Designing a nanobody against a RelE/ParE family toxin

The target is a bacterial type II toxin-antitoxin system RelE/ParE family toxin: MRRPTEWTNEFYLEDDGTSPVEEFLGSLDLKTRARFCWSMEQLRLRNVQAQEPLVRHLEGELWELREESRTNIYRIIYFFFTGRRIVFLHGFQKKPKRRRARSLKLPDDGI

Starting nanobody, numbered sequentially along the chain: QVQLQESGGGLVQPGGSLRLSCAASGRILRSDAMSWFRQAPGKEREFVATAFSFLGLRFYADSVQGRFTVSRDNAKNTVYLQMNSLKPEDTAVYYCAIIRADDSGNLYEYWGQGTQVTVSS

Folding the sequences together gives this model.
């Protein structure tokens, strides 16, 4: 009987040896980096059992790991590979969260 | 639940080197960010460097990039900061910190008492 061994996280490397995810993480503030590193560890522990809100399935074999700061929304794209490997491909920032501006939309009450 | 103690601070001439150590008395988690911060007189505490166990990732403030090297010895629950090519503007109290997430991803900070680094001719 085969039992699952420990899953591993790894970053996709470009032909020149650079890591898009490492560069992306380096562009973030410290707290957001810490959240992503925690989230990647949670994904490693949960592996294929990971669910929303931690991750979301996109298409085919692609998934997204989800995090945010107070003002911005971030995603890292990954997939599960043979040998119990989680391969992180790249990360990106979505549009910033829109601040509420209710006080600025006053009274148009017919005005 | 972790206590941190820095050591290795002191007085050094410009261009010199120092190595700071930070020992943790409690368990260090794989996901912990073991970090160095510093605070100069009259200034806010600022980030210096972070070592993650995850993939050996290291991040540095622009002001120290190329001069400082952070490292971590997980077996000893210790983080180090090698400071080379020191400048008077590096003068500060240096703090070790752990940034830890709980199960919900909320961040907590654990801080050491600080060690003084003075760079002066």
């Amino acid at each position: 009987m085969r039992r699952p061994t420990e899953w591993t996280n790894e970053f996709y490397l470009e032909d020149d040896g650079t890591s898009p995810v490492e560069e992306f993480l380096g562009s973030l503030d410290l707290k957001t980096r810490a959240r992503f590193c925690w989230s990647m560890e949670q994904l490693r522990l949960r592996n294929v059992q990971a669910q929303e809100p931690l991750v979301r399935h996109l298409e085919g074999e692609l998934w997204e790991l989800r995090e945010e700061s107070r003002t911005n929304i971030y995603r890292i794209i990954y997939f599960f590979f043979t040998g119990r490997r989680i391969v992180f491909l790249h990360g990106f920032q979505k549009k910033p969260k829109r601040r509420r501006a209710r006080s600025l939309k006053l009274p148009d009450d017919g005005i | 639940q972790v206590q941190l103690q820095e050591s290795g601070g002191g007085l050094v001439q410009p261009g010199g080197s120092l190595r700071l150590s930070c020992a943790a008395s409690g368990r260090i988690l794989r996901s912990d960010a073991m970090s160095w911060f510093r605070q100069a007189p009259g200034k806010e505490r600022e980030f210096v460097a972070t070592a993650f166990s995850f993939l050996g990732l290291r991040f540095y403030a622009d002001s120290v990039q190329g001069r400082f090297t952070v490292s971590r010895d997980n077996a000893k629950n210790t983080v180090y900061l090698q400071m080379n090519s020191l400048k008077p503007e590096d003068t500060a109290v240096y703090y070790c910190a752990i940034i830890r997430a709980d199960d919900s991803g909320n961040l907590y900070e654990y801080w050491g008492q600080g060690t003084q680094v003075t760079v002066s001719s």

Every structure here is computed, and every verdict on binding comes from a prediction rather than a measurement.

1. What do p.Ser53Glu, p.Phe54Ile and p.Gly56Ser do in the binder's CDR2? Result: The modelled interface improves greatly, and this variant becomes the running best. Phe54 lay against the target's Asn9, Phe11 and Met40; Ile54 trades Phe11 for helical Cys37. A smaller side chain may fit better between strand and helix, though the swaps at 53 and 56, which make no lasting contact, could also contribute.

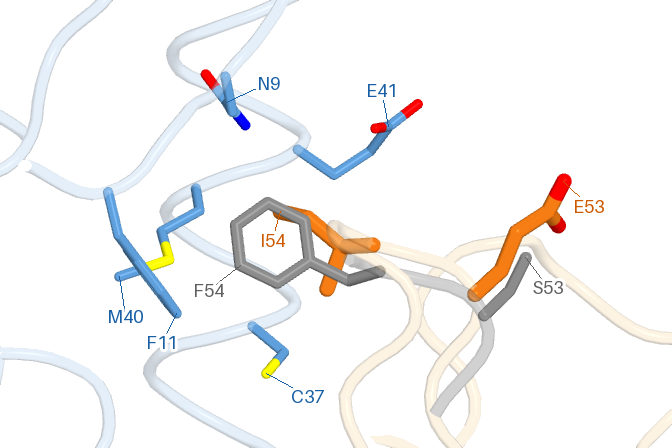
p.Phe54Ile and p.Ser53Glu near target Asn9, Phe11, Cys37, Met40 and Glu41, with old side chains gray, new ones orange and target residues blue. These views use one predicted model apiece and draw its polar contacts as dashes; the text counts only contacts that most of the models share.

2. What follows from p.Ile28Thr and p.Leu29Tyr in CDR1, with p.Ala101Val in CDR3? Result: The calculation favors the variant, and all three swaps carry forward. Ala101 touched only the target's Trp38, whereas valine also reaches Ala34 and Arg35, plausibly covering more of that helix. Binder positions 28 and 29 make no stable contact, and Ile54 loses target Met40.

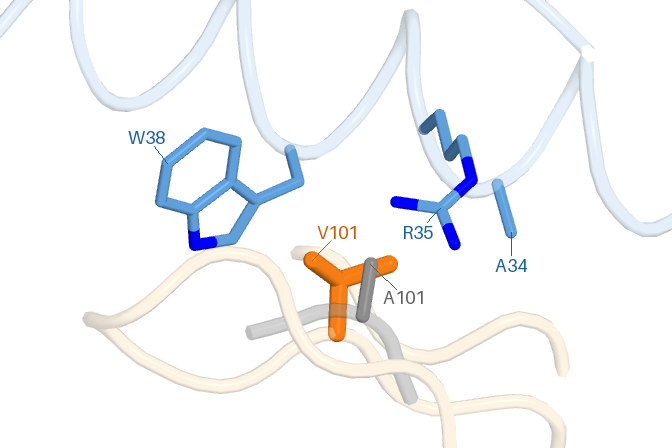
p.Ala101Val beside target Ala34, Arg35 and Trp38.

3. How do p.Arg30Glu, p.Leu55Arg and p.Asp102Ile, one in each CDR, fare? Result: Predicted binding is about unchanged, so the running best stays. Position 30 exchanges a salt bridge with target Glu41 for one with Arg2, but now sits near Glu41's like charge. Arg55 keeps target Phe11, gives up Glu10 and hydrogen-bonds to Asn9's backbone. Ile102 loses the backbone hydrogen bond to target Trp38. Gains and losses may cancel.

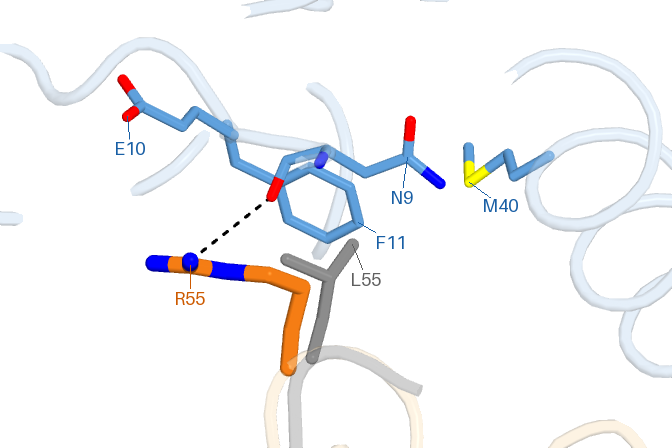
p.Leu55Arg beside target Asn9, Glu10, Phe11 and Met40.

4. What about p.Ser31Asp in CDR1, p.Phe59Asp in CDR2 and p.Gly105Phe in CDR3? Result: The variant is expected to be a much weaker binder. Phe59 covered the target's Leu25, Gly26 and Arg33; aspartate keeps only Arg33, through a salt bridge. Asp31 adds a hydrogen bond to target Trp38, and Phe105 rests on that ring. These additions apparently cannot replace the lost nonpolar packing.

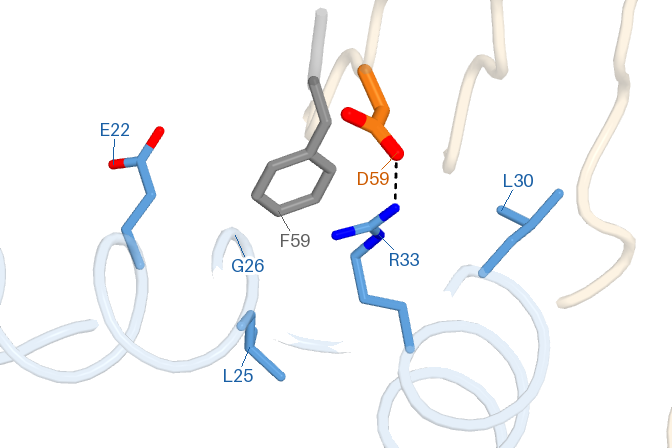
p.Phe59Asp beside target Glu22, Leu25, Gly26, Leu30 and Arg33.

5. Where do p.Ser31Gly, p.Ile54Leu and p.Phe59Gly lead? Result: The calculation strongly disfavors them and finds no reliable placement for the binder. In the running best, Ser31 meets target Trp38, Ile54 meets Cys37 and Glu41, and Phe59 covers the Leu25 patch. The glycines remove side chains and add flexibility, either of which could hurt.

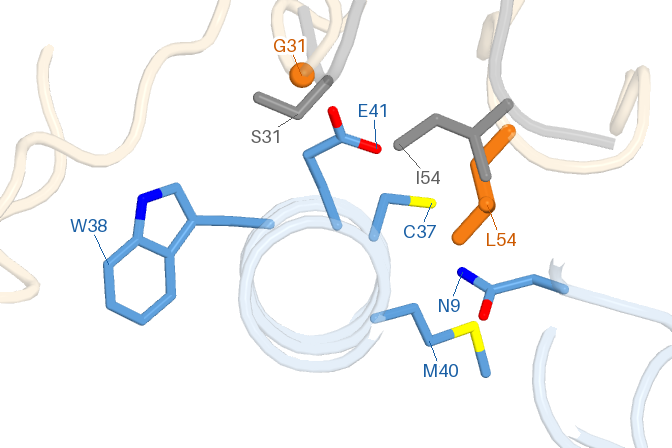
p.Ile54Leu and p.Ser31Gly near target Asn9, Cys37, Trp38, Met40 and Glu41.

6. What happens with p.Arg30Pro, p.Ile54Thr and CDR3's p.Asn106Glu? Result: The modelled interface improves, giving a new running best. Thr54 packs against target Cys37 and Met40 and hydrogen-bonds to Glu41, suiting a partly polar site. Pro30 still touches Glu41, shedding both the salt bridge and a likely repulsion from target Arg44. Binder Leu55 gains Met40 and Phe88, and Ser31 gains Cys37. Glu106 makes no lasting contact, and the credit cannot be divided.

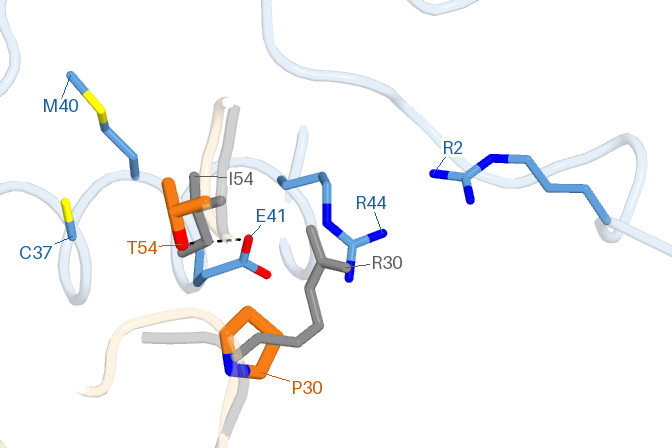
p.Ile54Thr and p.Arg30Pro near target Arg2, Cys37, Met40, Glu41 and Arg44.

7. How do CDR1's p.Pro30Ile and p.Ala33Ser combine with CDR3's p.Asp103Glu? Result: The combination is computed to be highly unfavorable. Ile30 only grazes target Glu41, and the more polar Ser33 loses alanine's contact with target Leu30. Position 103 skims target Trp38 as before. Binder Leu55 also loses Met40 and Phe88, suggesting a shift beyond CDR1.

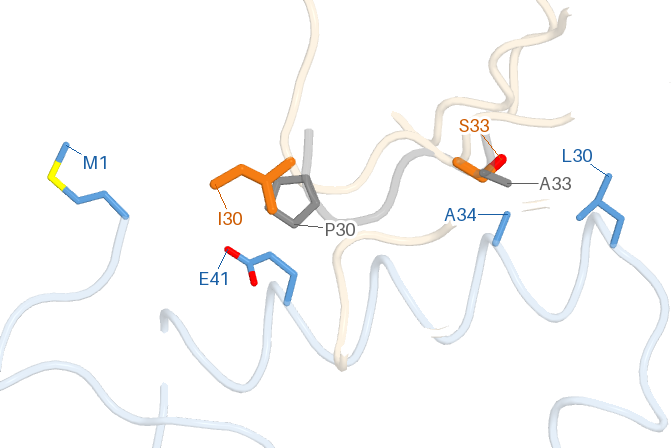
p.Pro30Ile and p.Ala33Ser near target Met1, Leu30, Ala34 and Glu41.

8. What comes of p.Ser31Asn and p.Ser35Tyr in CDR1, with p.Phe59Tyr? Result: Predicted binding is far weaker, with no trustworthy docking. Ser31 lay against target Cys37 and Trp38, and Ser35 brushed Leu30, so larger residues may crowd these spots. Tyr59 adds only a hydroxyl to the ring covering target Leu25, and its own effect is unknown.

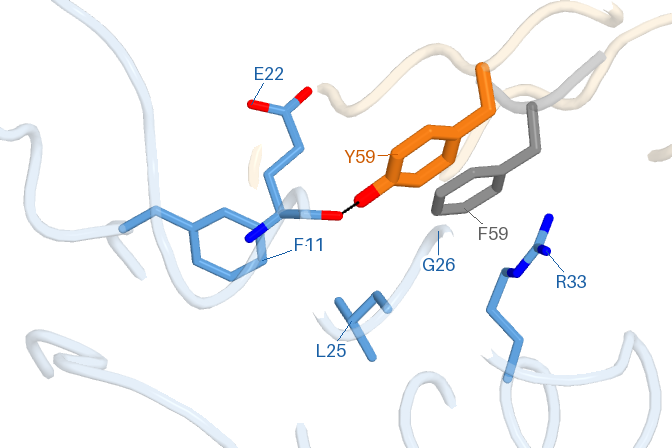
p.Phe59Tyr near target Phe11, Glu22, Leu25, Gly26 and Arg33.

9. What is the effect of p.Thr54Asn with CDR3's p.Ile99Pro and p.Asp103Pro? Result: The variant is heavily disfavored, and its position on the target is uncertain. It replaces Thr54, which bonded to target Glu41, Ile99, which touched Leu30, and Asp103, which skimmed Trp38. Prolines restrict the backbone and might distort CDR3.

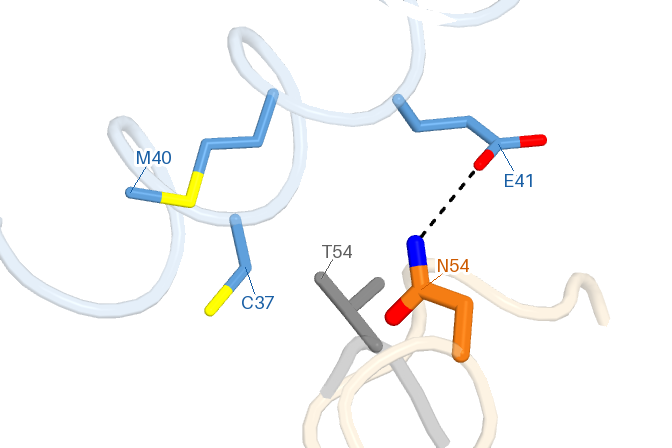
p.Thr54Asn near target Cys37, Met40 and Glu41.

10. How does the binder respond to p.Ser31Ala, p.Phe59Pro and p.Val101Leu? Result: The modelled interface deteriorates sharply. Leu101 keeps valine's partners, and Ala31 trades target Cys37 for Glu41. Pro59 abandons target Leu25 and Gly26 and hardly reaches Arg33, making the missing ring a likely cause.

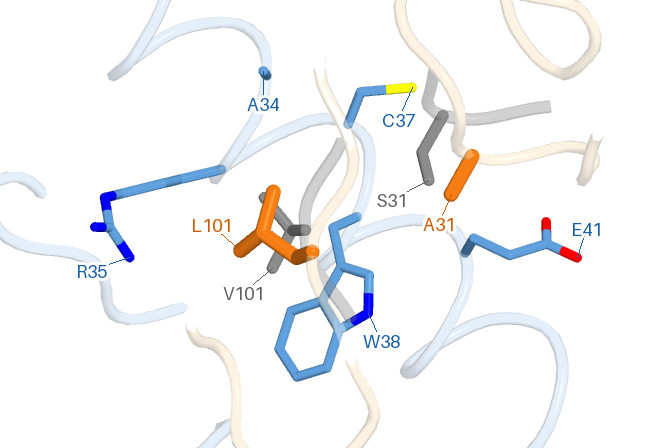
p.Val101Leu and p.Ser31Ala near target Ala34, Arg35, Cys37, Trp38 and Glu41.

11. What do p.Pro30Arg, p.Thr54Leu and p.Leu55Gly bring? Result: A much weaker binder is expected. Arg30 restores the salt bridge to target Glu41 but again approaches Arg44. Leu54 reaches target Asn9 and Phe11 while losing threonine's hydrogen bond. Gly55 gives up all of leucine's contacts with target Asn9, Glu10, Phe11, Met40 and Phe88, probably a costly vacancy.

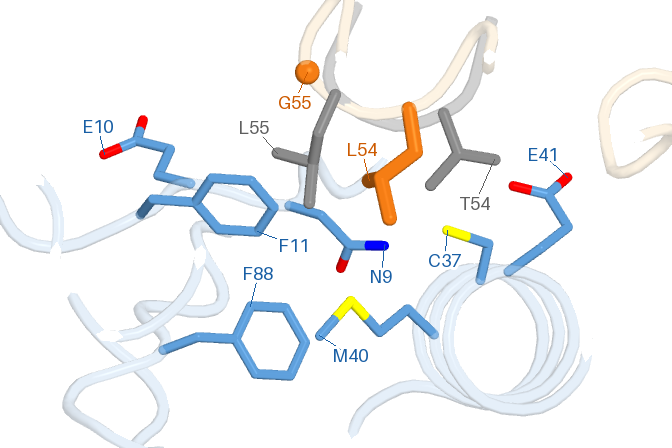
p.Thr54Leu and p.Leu55Gly near target Asn9, Glu10, Phe11, Cys37, Met40, Glu41 and Phe88.

12. What about CDR2's p.Thr50Ile and p.Phe59Thr, with CDR3's p.Leu107Ser? Result: The calculation strongly disfavors this set. Ile50 retains target Leu30. Thr59 hydrogen-bonds to target Arg33 but leaves Leu25 and Gly26, while Ser107 keeps Lys31 but loses Arg35. Both small polar residues seem to cover too little surface.

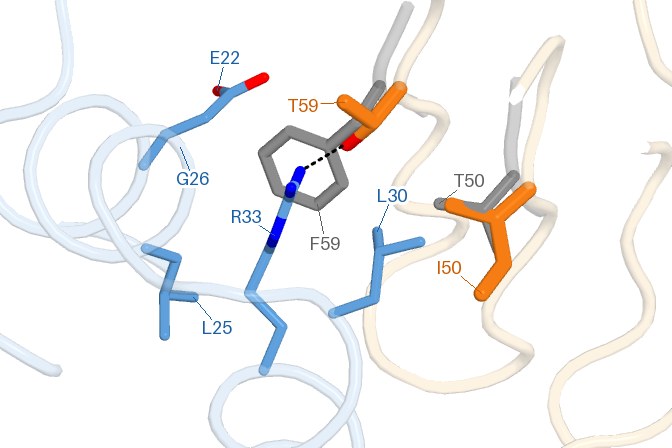
p.Phe59Thr and p.Thr50Ile near target Glu22, Leu25, Gly26, Leu30 and Arg33.

13. Where do p.Ala33Tyr, p.Leu55Lys and p.Phe59Arg take the design? Result: They are computed to be very unfavorable, and no dependable complex emerges. Tyrosine may crowd target Leu30, which Ala33 touched, and Arg59 could repel target Arg33. Lys55 is harder to blame, since arginine there was tolerated in variant 3.

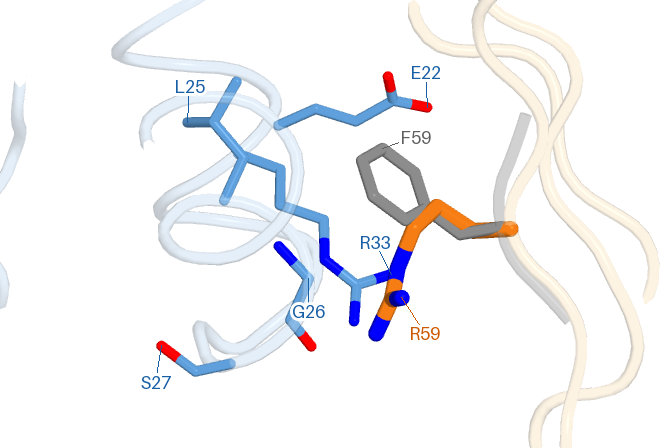
p.Phe59Arg, laid onto the earlier design's pose, near target Glu22, Leu25, Gly26, Ser27 and Arg33.

14. What follows from p.Ala33Val, p.Thr54Ser and p.Leu55Phe? Result: The modelled interface deteriorates greatly. Val33 leaves target Leu30 and only brushes Ala34. Ser54 keeps a hydroxyl yet holds none of threonine's contacts, hinting that the methyl group helps seat it. Phe55 retains leucine's partners except target Phe88.

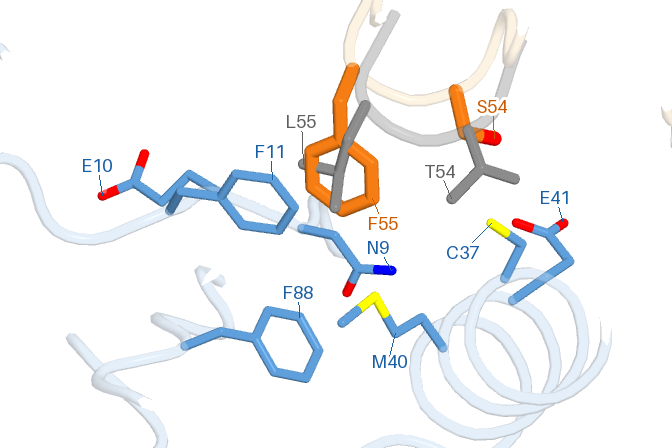
p.Leu55Phe and p.Thr54Ser near target Asn9, Glu10, Phe11, Cys37, Met40, Glu41 and Phe88.

15. How do CDR2's p.Arg58Thr and CDR3's p.Val101Pro and p.Leu107Asp fare? Result: The variant is expected to be a weaker binder. Position 58 makes no stable contact, and Pro101 keeps valine's partners, though binder Asp102's backbone bond moves from target Trp38 to Arg35. Asp107 scarcely reaches target Lys31 and Arg35 despite its opposite charge; leucine may better suit their long nonpolar stems.

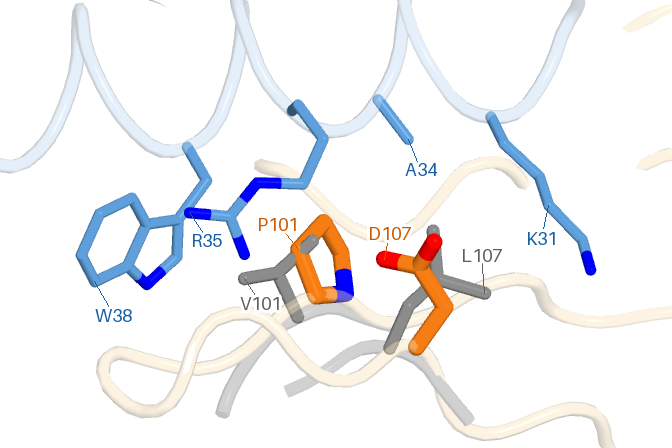
p.Val101Pro and p.Leu107Asp near target Lys31, Ala34, Arg35 and Trp38.

16. What happens with p.Ser31Thr and CDR2's p.Phe52Val and p.Leu55Phe? Result: The calculation disfavors them by a wide margin. Phe55 preserves leucine's contacts. Val52 keeps target Cys37 but loses Arg33 and Ala34, and Thr31 moves from Cys37 and Trp38 to Glu41. Reduced coverage of this helix is a plausible explanation.

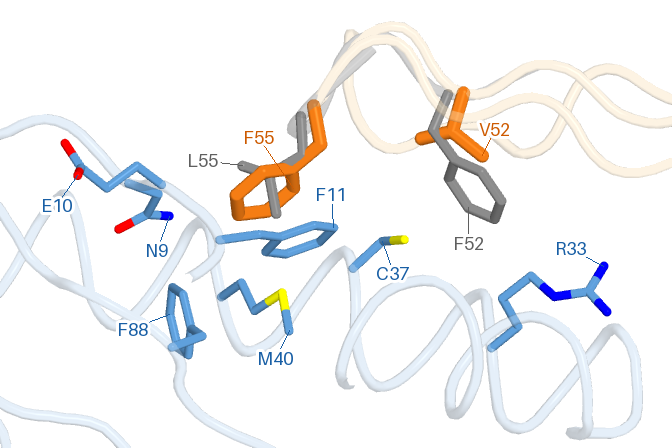
p.Leu55Phe and p.Phe52Val near target Asn9, Glu10, Phe11, Arg33, Cys37, Met40 and Phe88.

The overall best is variant 6, which carries forward the swaps of variants 1 and 2, with threonine now at 54. It is predicted to bind far more strongly than the start, with a confidently modelled interface: QVQLQESGGGLVQPGGSLRLSCAASGRTYPSDAMSWFRQAPGKEREFVATAFETLSLRFYADSVQGRFTVSRDNAKNTVYLQMNSLKPEDTAVYYCAIIRVDDSGELYEYWGQGTQVTVSS

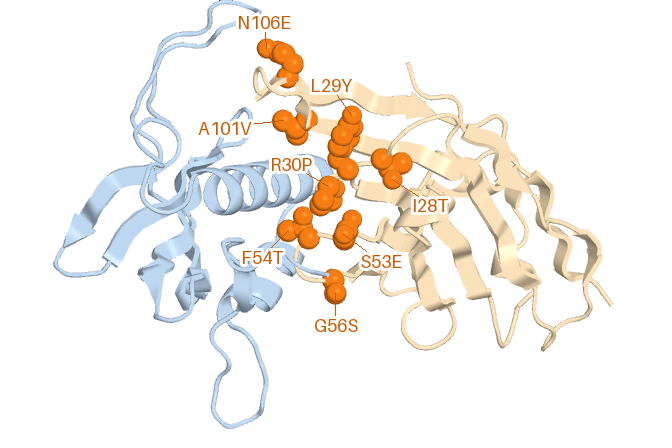
The final complex, with the target pale blue, the binder pale orange and side chains that differ from the start as orange spheres.

What does this target want? The predictions favor broad nonpolar coverage of its helices: binder Phe59 over Leu25, Gly26 and Arg33, Phe52 over Arg33, Ala34 and Cys37, Val101 against Ala34, Arg35 and Trp38, and Leu107 along Lys31 and Arg35. Binder Ala33, Phe37, Phe47, Thr50 and Ile99 surround target Leu30, while Leu55 and Leu57 cover Phe11 on the neighboring strand.

Near target Cys37 and Glu41, they favor compact residues: Pro30, Ser31 and the hydrogen-bonding Thr54. CDR3 adds backbone hydrogen bonds from Asp102 to target Trp38 and Gly105 to Arg35, and a salt bridge from Glu109 to Lys31.

They disfavor trading packing for a charge or hydrogen bond at 59 or 107, and stripping the side chain from 55. Every variant replacing Ser31, Ala33 or Phe59 is predicted to be much weaker. Since swaps always come in groups, each single-position preference remains an inference.